User: A phenylalanine sits beside an aspartate and a leucine on one helix of the target, a SnoaL-like protein. The binder at this site is an 89-residue minibinder.

Target sequence: MSTARTVTLEELTRALRDAWDADTCAPEDRPAWSPQNPARGQCITTVLVVHDFLGGELVRGEVHVGGQQVDYHWWNRLADGTEIDLTREQFGADELVTGRQMVERPTGPHRVEREYERLSTRVLDRLDAADDPKTR

Starting binder: MIMEEILKFLEELEEAVEKDKKSAIEILKEFGKRFGKEKEEVKEVVKSIMENKLFQELVNAAETSKSKGELLRHIRRFRFSMKYPVVIQ

In silico complex, binder last:
């Protein structure tokens, strides 16, 4: 029987953290992923899943090491102005995030589509499992 | 309850598209027949859904998409946004 269940942001965050793996990273970050830093490389796939649930805008910043930009970082901004950055912990002390640009979510296929779909599927499966009365 | 019926409809839509049983357009037309003539309180829920961005994107994808995968992504996004509304507090 399908019934709606309100989910807290904490529950969504837990489901995301438990779903993060090497195959949910951006492809270029997969070699650097490890269980000791499960958020590494997860920012793009994670913001798409968060956007599925909460809408709003995607926010993009720059990652700098030693004064040089080495990457981008993505997080979410909700309609009420609240910002959610679940993957900020991936960065070490030498990685500085600067700037912000609001970006509309692109439609159609993109370079992390497979990884996003894996993450989305795992998160949804975990929310469904937590909803099943028999698993309580 | 009307929300439970809508969620069941969306599950049926996803399964039918995934298994190539029916086109999404045919099933979405059934949405209007099934829920469009309901009581006044149901009409407000249906109006809210028709105005929802994710639902509008789903309808557009059903009308224009040439990719089953793309269509299934739109169906899943909308269905789970309805099933698991997320609150900050």
């Amino acid at each position: 029987m399908s019934t709606a269940r309100t989910v807290t942001l904490e529950e969504l965050t837990r489901a995301l953290r438990d779903a993060w793996d090497a195959d949910t990273c951006a492809p270029e970050d997969r070699p650097a992923w490890s269980p000791q830093n499960p958020a590494r490389g997860q920012c793009i796939t994670t913001v798409l899943v968060v956007h599925d649930f909460l809408g709003g805008e995607l926010v993009r910043g720059e990652v700098h090491v030693g004064g040089q930009q080495v990457d981008y970082h993505w997080w979410n901004r909700l309609a009420d102005g609240t910002e959610i950055d679940l993957t900020r912990e991936q960065f070490g002390a030498d990685e500085l995030v600067t700037g912000r640009q609001m970006v509309e979510r692109p439609t159609g296929p993109h370079r992390v589509e497979r990884e996003y779909e894996r993450l989305s599927t795992r998160v949804l499966d975990r929310l469904d499992a937590a909803d099943d009365p028999k698993t309580r | 309850m009307i929300m439970e019926e809508i969620l069941k409809f969306l599950e049926e839509l996803e399964e039918a598209v995934e298994k190539d049983k029916k086109s999404a357009i045919e099933i979405l037309k059934e949405f209007g027949k099934r829920f469009g003539k309901e009581k006044e309180e149901v009409k407000e829920v249906v109006k809210s859904i028709m105005e929802n961005k994710l639902f509008q994107e789903l309808v557009n994808a059903a009308e224009t998409s040439k990719s089953k995968g793309e269509l299934l992504r739109h169906i899943r996004r909308f269905r789970f946004s309805m099933k698991y509304p997320v609150v900050i507090q």

How does it sit?

Advisor: Its fifth helix lies near target Phe53, and its tail pairs backbone to backbone with the target's N-terminal segment. Every structure and binding effect here is computed, not measured. Each variant carries binder substitutions made on the best design so far, and is compared with it.

User: Is binding lower or higher after p.Arg73Tyr?

Advisor: Much higher, by prediction, so it is carried forward. Arginine forms salt bridges with target Glu113 and Glu117; tyrosine instead rests against target His51 and Arg105, which plausibly suit a flat ring. The pose shifts, and binder Arg76 now reaches target Tyr116 and Glu117.

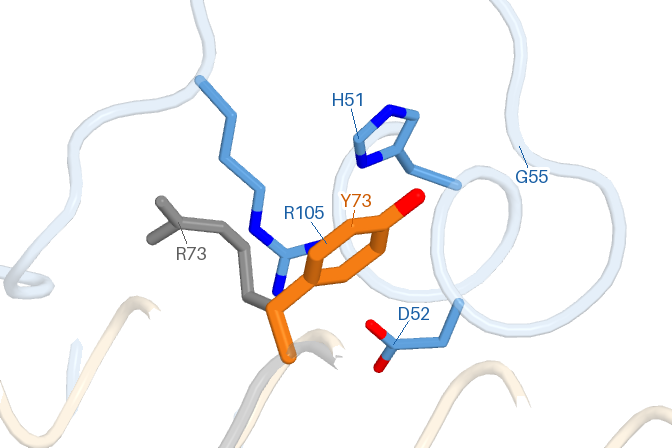
p.Arg73Tyr near target His51 and Arg105, with the old binder overlaid on the new pose: old side chain gray, new orange, target blue. Here and below, any dashes link polar atoms that lie close in one sampled model; the text counts only contacts that most of the models share.

User: Would a variant with p.Glu70Gln and p.Pro85Leu lose grip?

Advisor: Yes, its predicted grip loosens sharply. Position 70 nearly leaves target Thr107. Leu85 keeps backbone hydrogen bonds but loses proline's packing against target Arg5 and Thr6. Either substitution could be responsible.

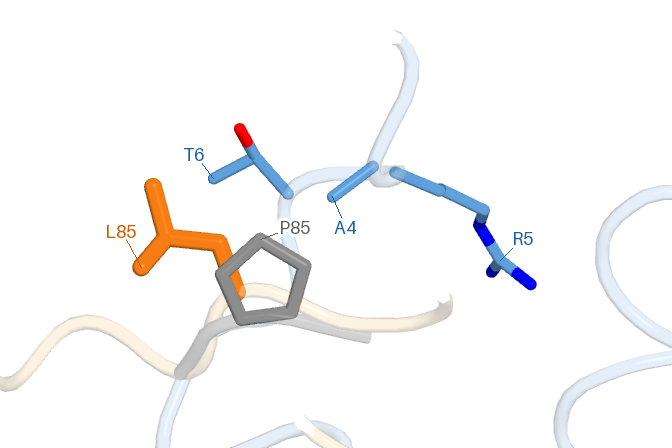
p.Pro85Leu beside target Arg5 and Thr6.

User: Which binds more tightly, the best design so far or a variant with p.Tyr73Ser, p.Arg76Phe, p.Tyr84Phe and p.Pro85Lys?

Advisor: The best design so far, by a wide predicted margin. The variant cannot be placed reliably. It gives up the ring at 73, the salt bridge at 76, the proline and the hydroxyl of Tyr84, a residue that hydrogen-bonds to target Asp128. These losses cannot be separated.

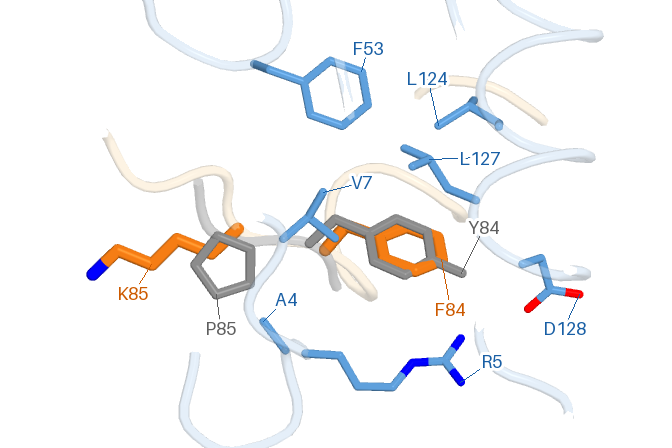
p.Tyr84Phe and p.Pro85Lys near target Arg5, Val7 and Asp128.

User: After p.Glu30Gly and p.Phe80Leu, how well does it bind?

Advisor: Better, the predictions say, and both stay. Position 30 makes no lasting target contact. Leu80 still meets target Asp52 and Phe53 but leaves Leu124, while binder Tyr84 gains contact with that phenylalanine. The smaller side chain may make room, though neither substitution is tested alone.

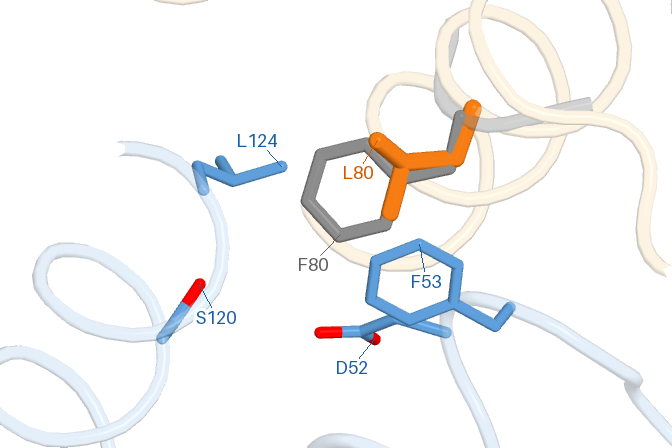
p.Phe80Leu among target Asp52, Phe53 and Leu124.

User: Could p.Tyr73Asn, p.Arg77Ala, p.Tyr84Phe and p.Val86Asp cost it some grip?

Advisor: Yes, a great deal in the model, which finds no dependable placement. Among other losses, alanine cannot make Arg77's hydrogen bond to the target Phe53 backbone, and aspartate brings charge where valine meets target Leu9, Phe53 and Leu54. No single cause is isolated.

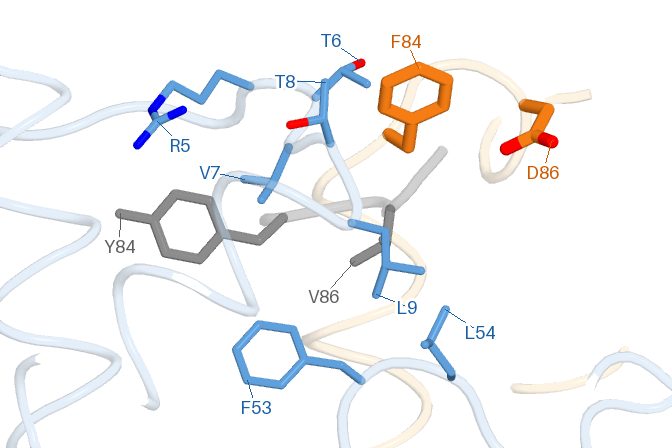
p.Tyr84Phe and p.Val86Asp overlaid on the earlier pose, near target Val7, Leu9 and Phe53.

User: Do p.Arg77Lys, p.Arg79Lys, p.Lys83Arg and p.Pro85Met make a gain-of-binding variant?

Advisor: No, predicted binding falls steeply. Arg83 preserves lysine's contacts and position 79 had little to lose, but Lys77 lets go of target Phe53, Leu54 and Gly55, and Met85 loses proline's packing. Keeping the charges is apparently not enough.

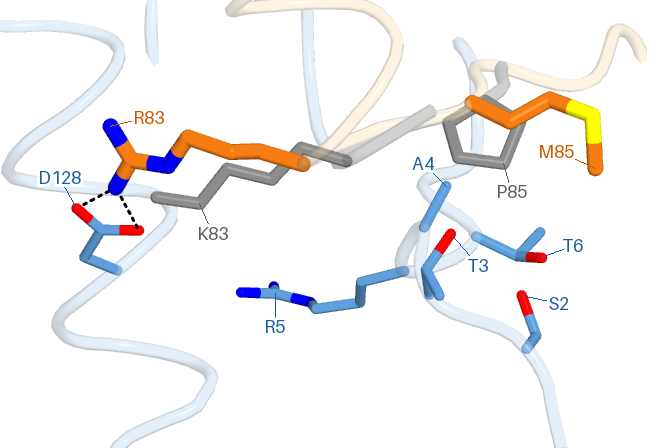
p.Lys83Arg and p.Pro85Met near target Arg5, Thr6 and Asp128.

User: Does p.Arg77Glu alone lower or raise binding?

Advisor: It greatly lowers computed binding. Arginine donates a hydrogen bond to the target Phe53 backbone and lies against Leu54 and Gly55. Glutamate only grazes target Asp52 and Gly55. It cannot donate that bond, and the nearby aspartate may repel it.

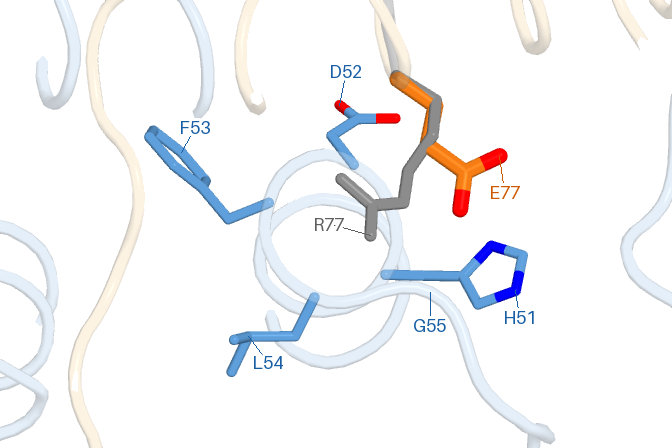
p.Arg77Glu beside target Asp52, Phe53 and Gly55.

User: Would p.Gln56Lys loosen the grip?

Advisor: No, the predicted grip is about the same, and it is not adopted. Neither side chain at this spot on the binder's fourth helix has a stable target contact.

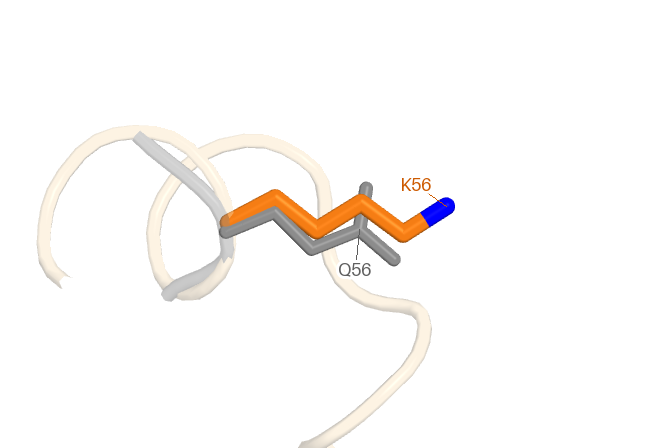
p.Gln56Lys, with no target residue close enough to draw.

User: How does a variant with p.Glu4Ser, p.Val17Ala, p.Lys53Pro and p.Met82Leu compare?

Advisor: It is predicted to bind more tightly and becomes the best design so far. Ser4 merely brushes target Ser2, where glutamate lay against Met1 and Thr3. Position 82 still skims target Ala4, and binder positions 17 and 53 stay clear. The contacts do not explain the gain.

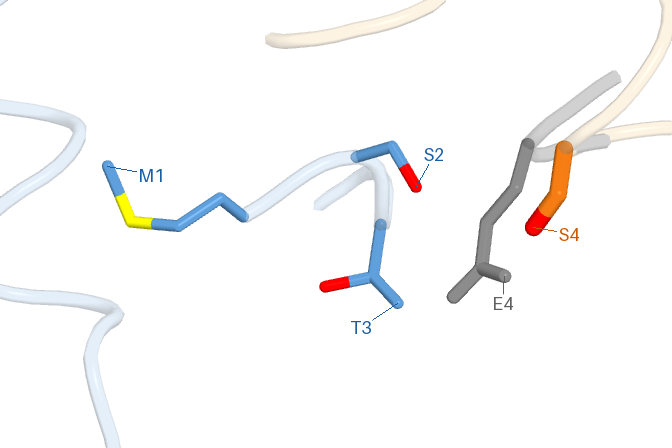
p.Glu4Ser near target Met1, Ser2 and Thr3.

User: How well does it bind after p.Tyr73Phe?

Advisor: About as well as before, by prediction, so tyrosine stays. Both rings lie against target His51 and Arg105, suggesting the hydroxyl adds little.

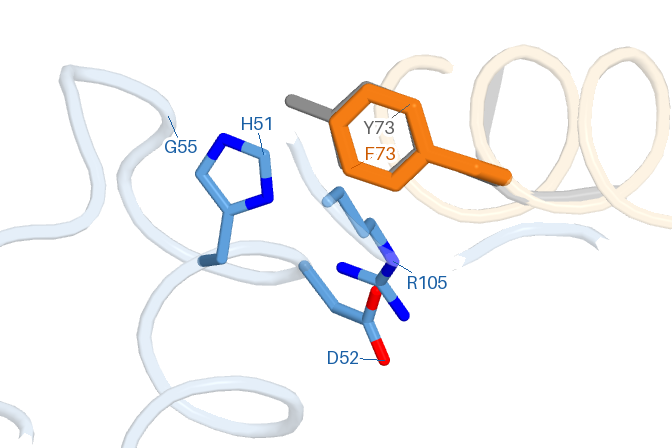
p.Tyr73Phe beside target His51 and Arg105.

User: Could p.Val86Glu cost any grip?

Advisor: Yes, the modelled loss is large, with no trustworthy pose left. Valine nestles among target Leu9, Phe53 and Leu54. Burying a charge in that oily patch is probably costly, which also fits the earlier aspartate variant.

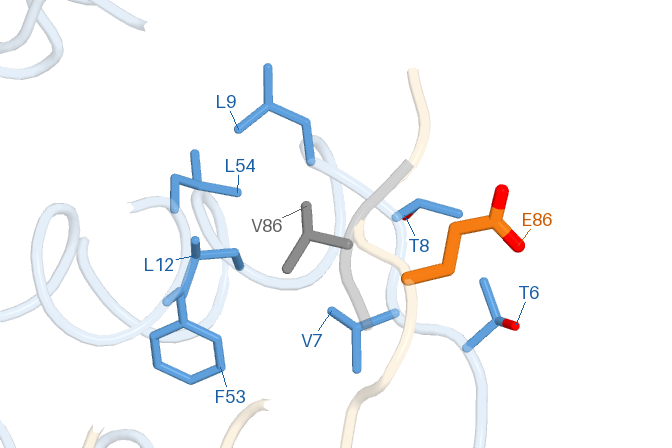
p.Val86Glu among target Leu9, Phe53 and Leu54.

User: Should p.Gly69Leu with p.Val86Phe count as a gain of binding?

Advisor: No, it is a large predicted loss. Leu69 adds packing with target Thr107 and Gly108, and Phe86 adds Thr8. However, binder Val87 loses its backbone bond to target Leu9, and binder Ile88 its packing there. The bulky ring may pry up the tail, though Leu69 could share the blame.

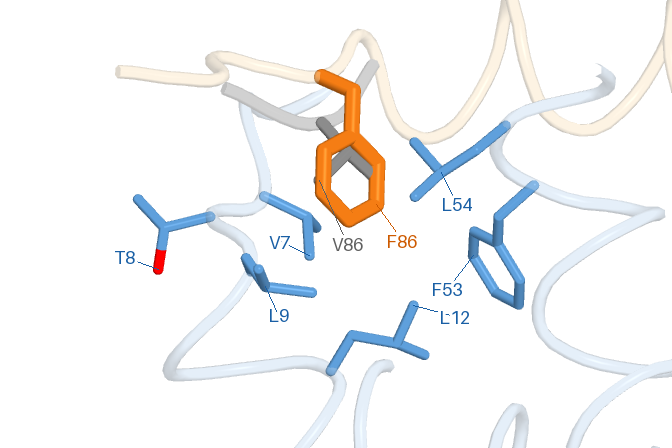
p.Val86Phe among target Thr8, Leu9, Phe53 and Leu54.

User: Is binding lower or higher with p.Leu7Ser, p.Arg77His, p.Leu80Ile and p.Lys83His?

Advisor: Lower, according to the model. His77 bonds to the backbone of target Asp52 instead of Phe53 and Leu54. His83 loses a bond to target Met1, Ser7 drops faint contacts, and Ile80 keeps leucine's partners. Shorter reach at 77 may contribute, but is not tested alone.

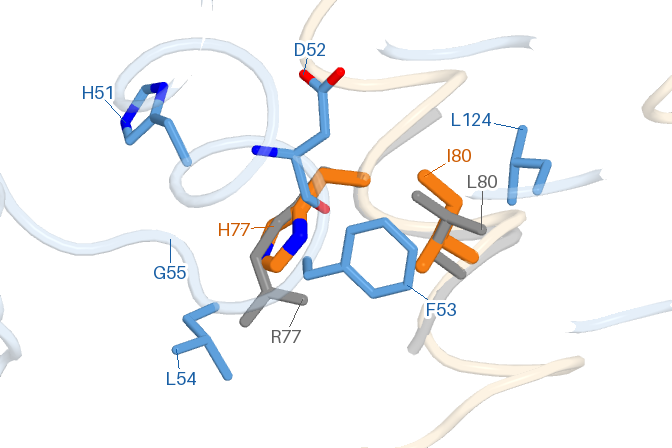
p.Arg77His and p.Leu80Ile near target Asp52, Phe53 and Leu54.

User: Would p.Gly69Thr, p.Glu70Ser, p.Arg76Val and p.Leu80Phe loosen its hold?

Advisor: Yes, the predicted hold is far weaker. Positions 69 and 70 leave target Thr107, Val76 loses the bonds to target Tyr116 and Glu117, and Phe80 moves from target Asp52 and Phe53 to Leu124 and Asp128. Binder Tyr73 changes partners too, so the helix seems to have slid.

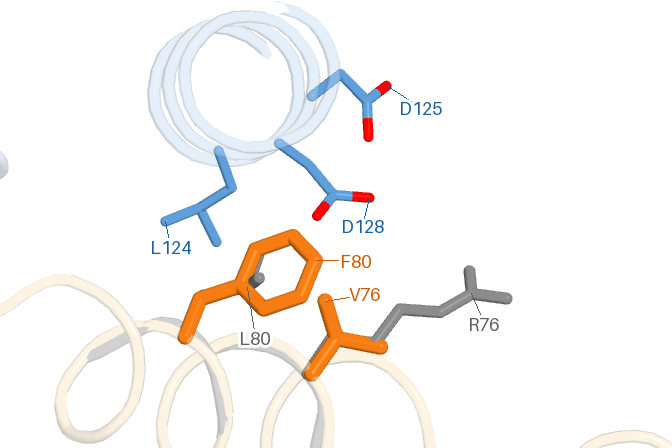
p.Leu80Phe and p.Arg76Val near target Leu124 and Asp128, with the old binder overlaid on the new pose.

User: Which is tighter, the best design so far or a variant with p.Leu80Met and p.Lys83Arg?

Advisor: Neither; the predictions look equivalent, and the pair is not kept. Met80 adds target Leu124, and Arg83 forms salt bridges with target Asp128 and Asp131. Binder Ile88 meanwhile leaves target Leu54 and Leu78, perhaps offsetting those additions.

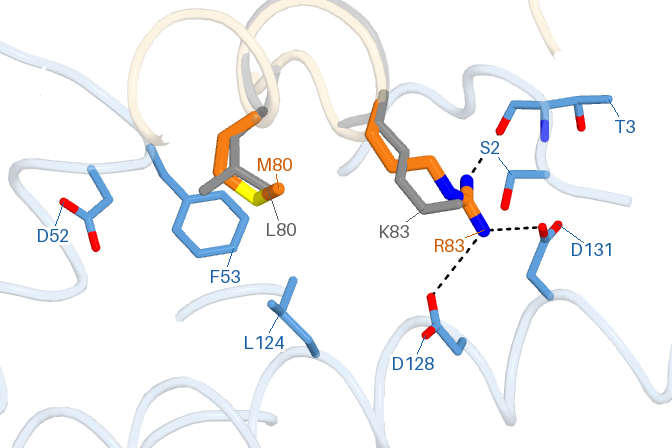
p.Lys83Arg and p.Leu80Met near target Phe53, Leu124, Asp128 and Asp131.

User: How well does it bind after p.Leu72Met and p.Arg76Glu?

Advisor: Far less well, by prediction, and its placement becomes uncertain. Leu72 hardly meets the target, whereas Arg76 bonds to target Tyr116 and Glu117. Replacing that salt bridge with two facing acids is the likelier cause, though unproven.

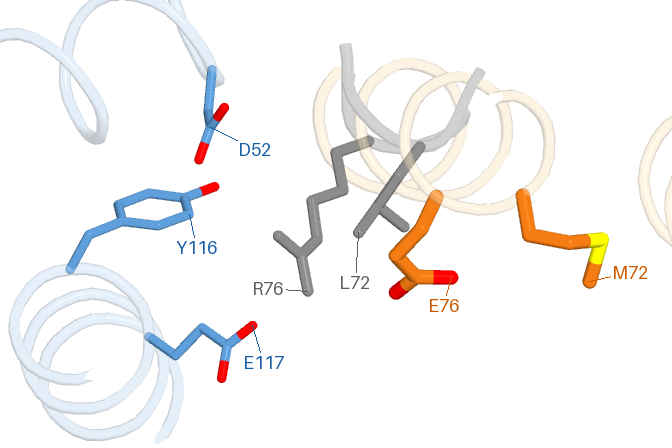
p.Arg76Glu and p.Leu72Met near target Tyr116 and Glu117.

User: Which design is best overall?

Advisor: The one carrying p.Glu4Ser, p.Val17Ala, p.Glu30Gly, p.Lys53Pro, p.Arg73Tyr, p.Phe80Leu and p.Met82Leu. It is predicted to bind far better than the start, with a confidently modelled interface.

Final binder: MIMSEILKFLEELEEAAEKDKKSAIEILKGFGKRFGKEKEEVKEVVKSIMENPLFQELVNAAETSKSKGELLYHIRRFRLSLKYPVVIQ

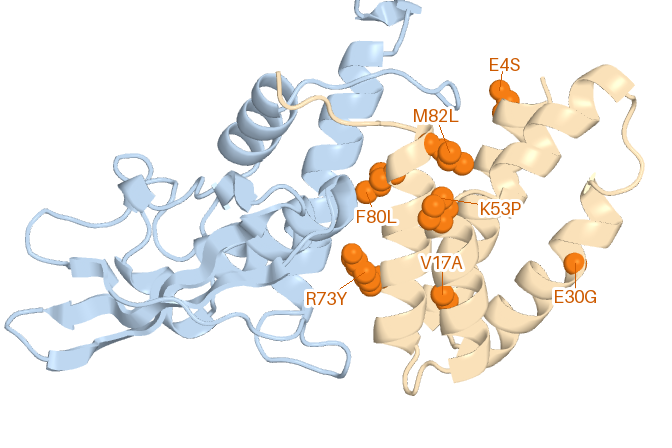
The final complex, target pale blue and binder pale orange, with side chains that differ from the start as orange spheres.

User: What does this target want from a binder?

Advisor: On the fifth helix, the predictions favor an aromatic ring at 73 against target His51 and Arg105, and arginine at 77 for the backbone of target Phe53 and Leu54. With evidence only from combined substitutions, they also favor arginine at 76 facing target Glu117, and leucine or methionine at 80.

In the tail, they favor a small hydrophobic residue at 86 against target Leu9, Phe53 and Leu54, with backbone pairing to target Arg5, Val7 and Leu9 intact. Binder Tyr84 and Pro85 look worth keeping, though neither is changed alone. The predictions argue against acids at 77 or 86 and, less certainly, against an acid at 76 or a bulky ring at 86.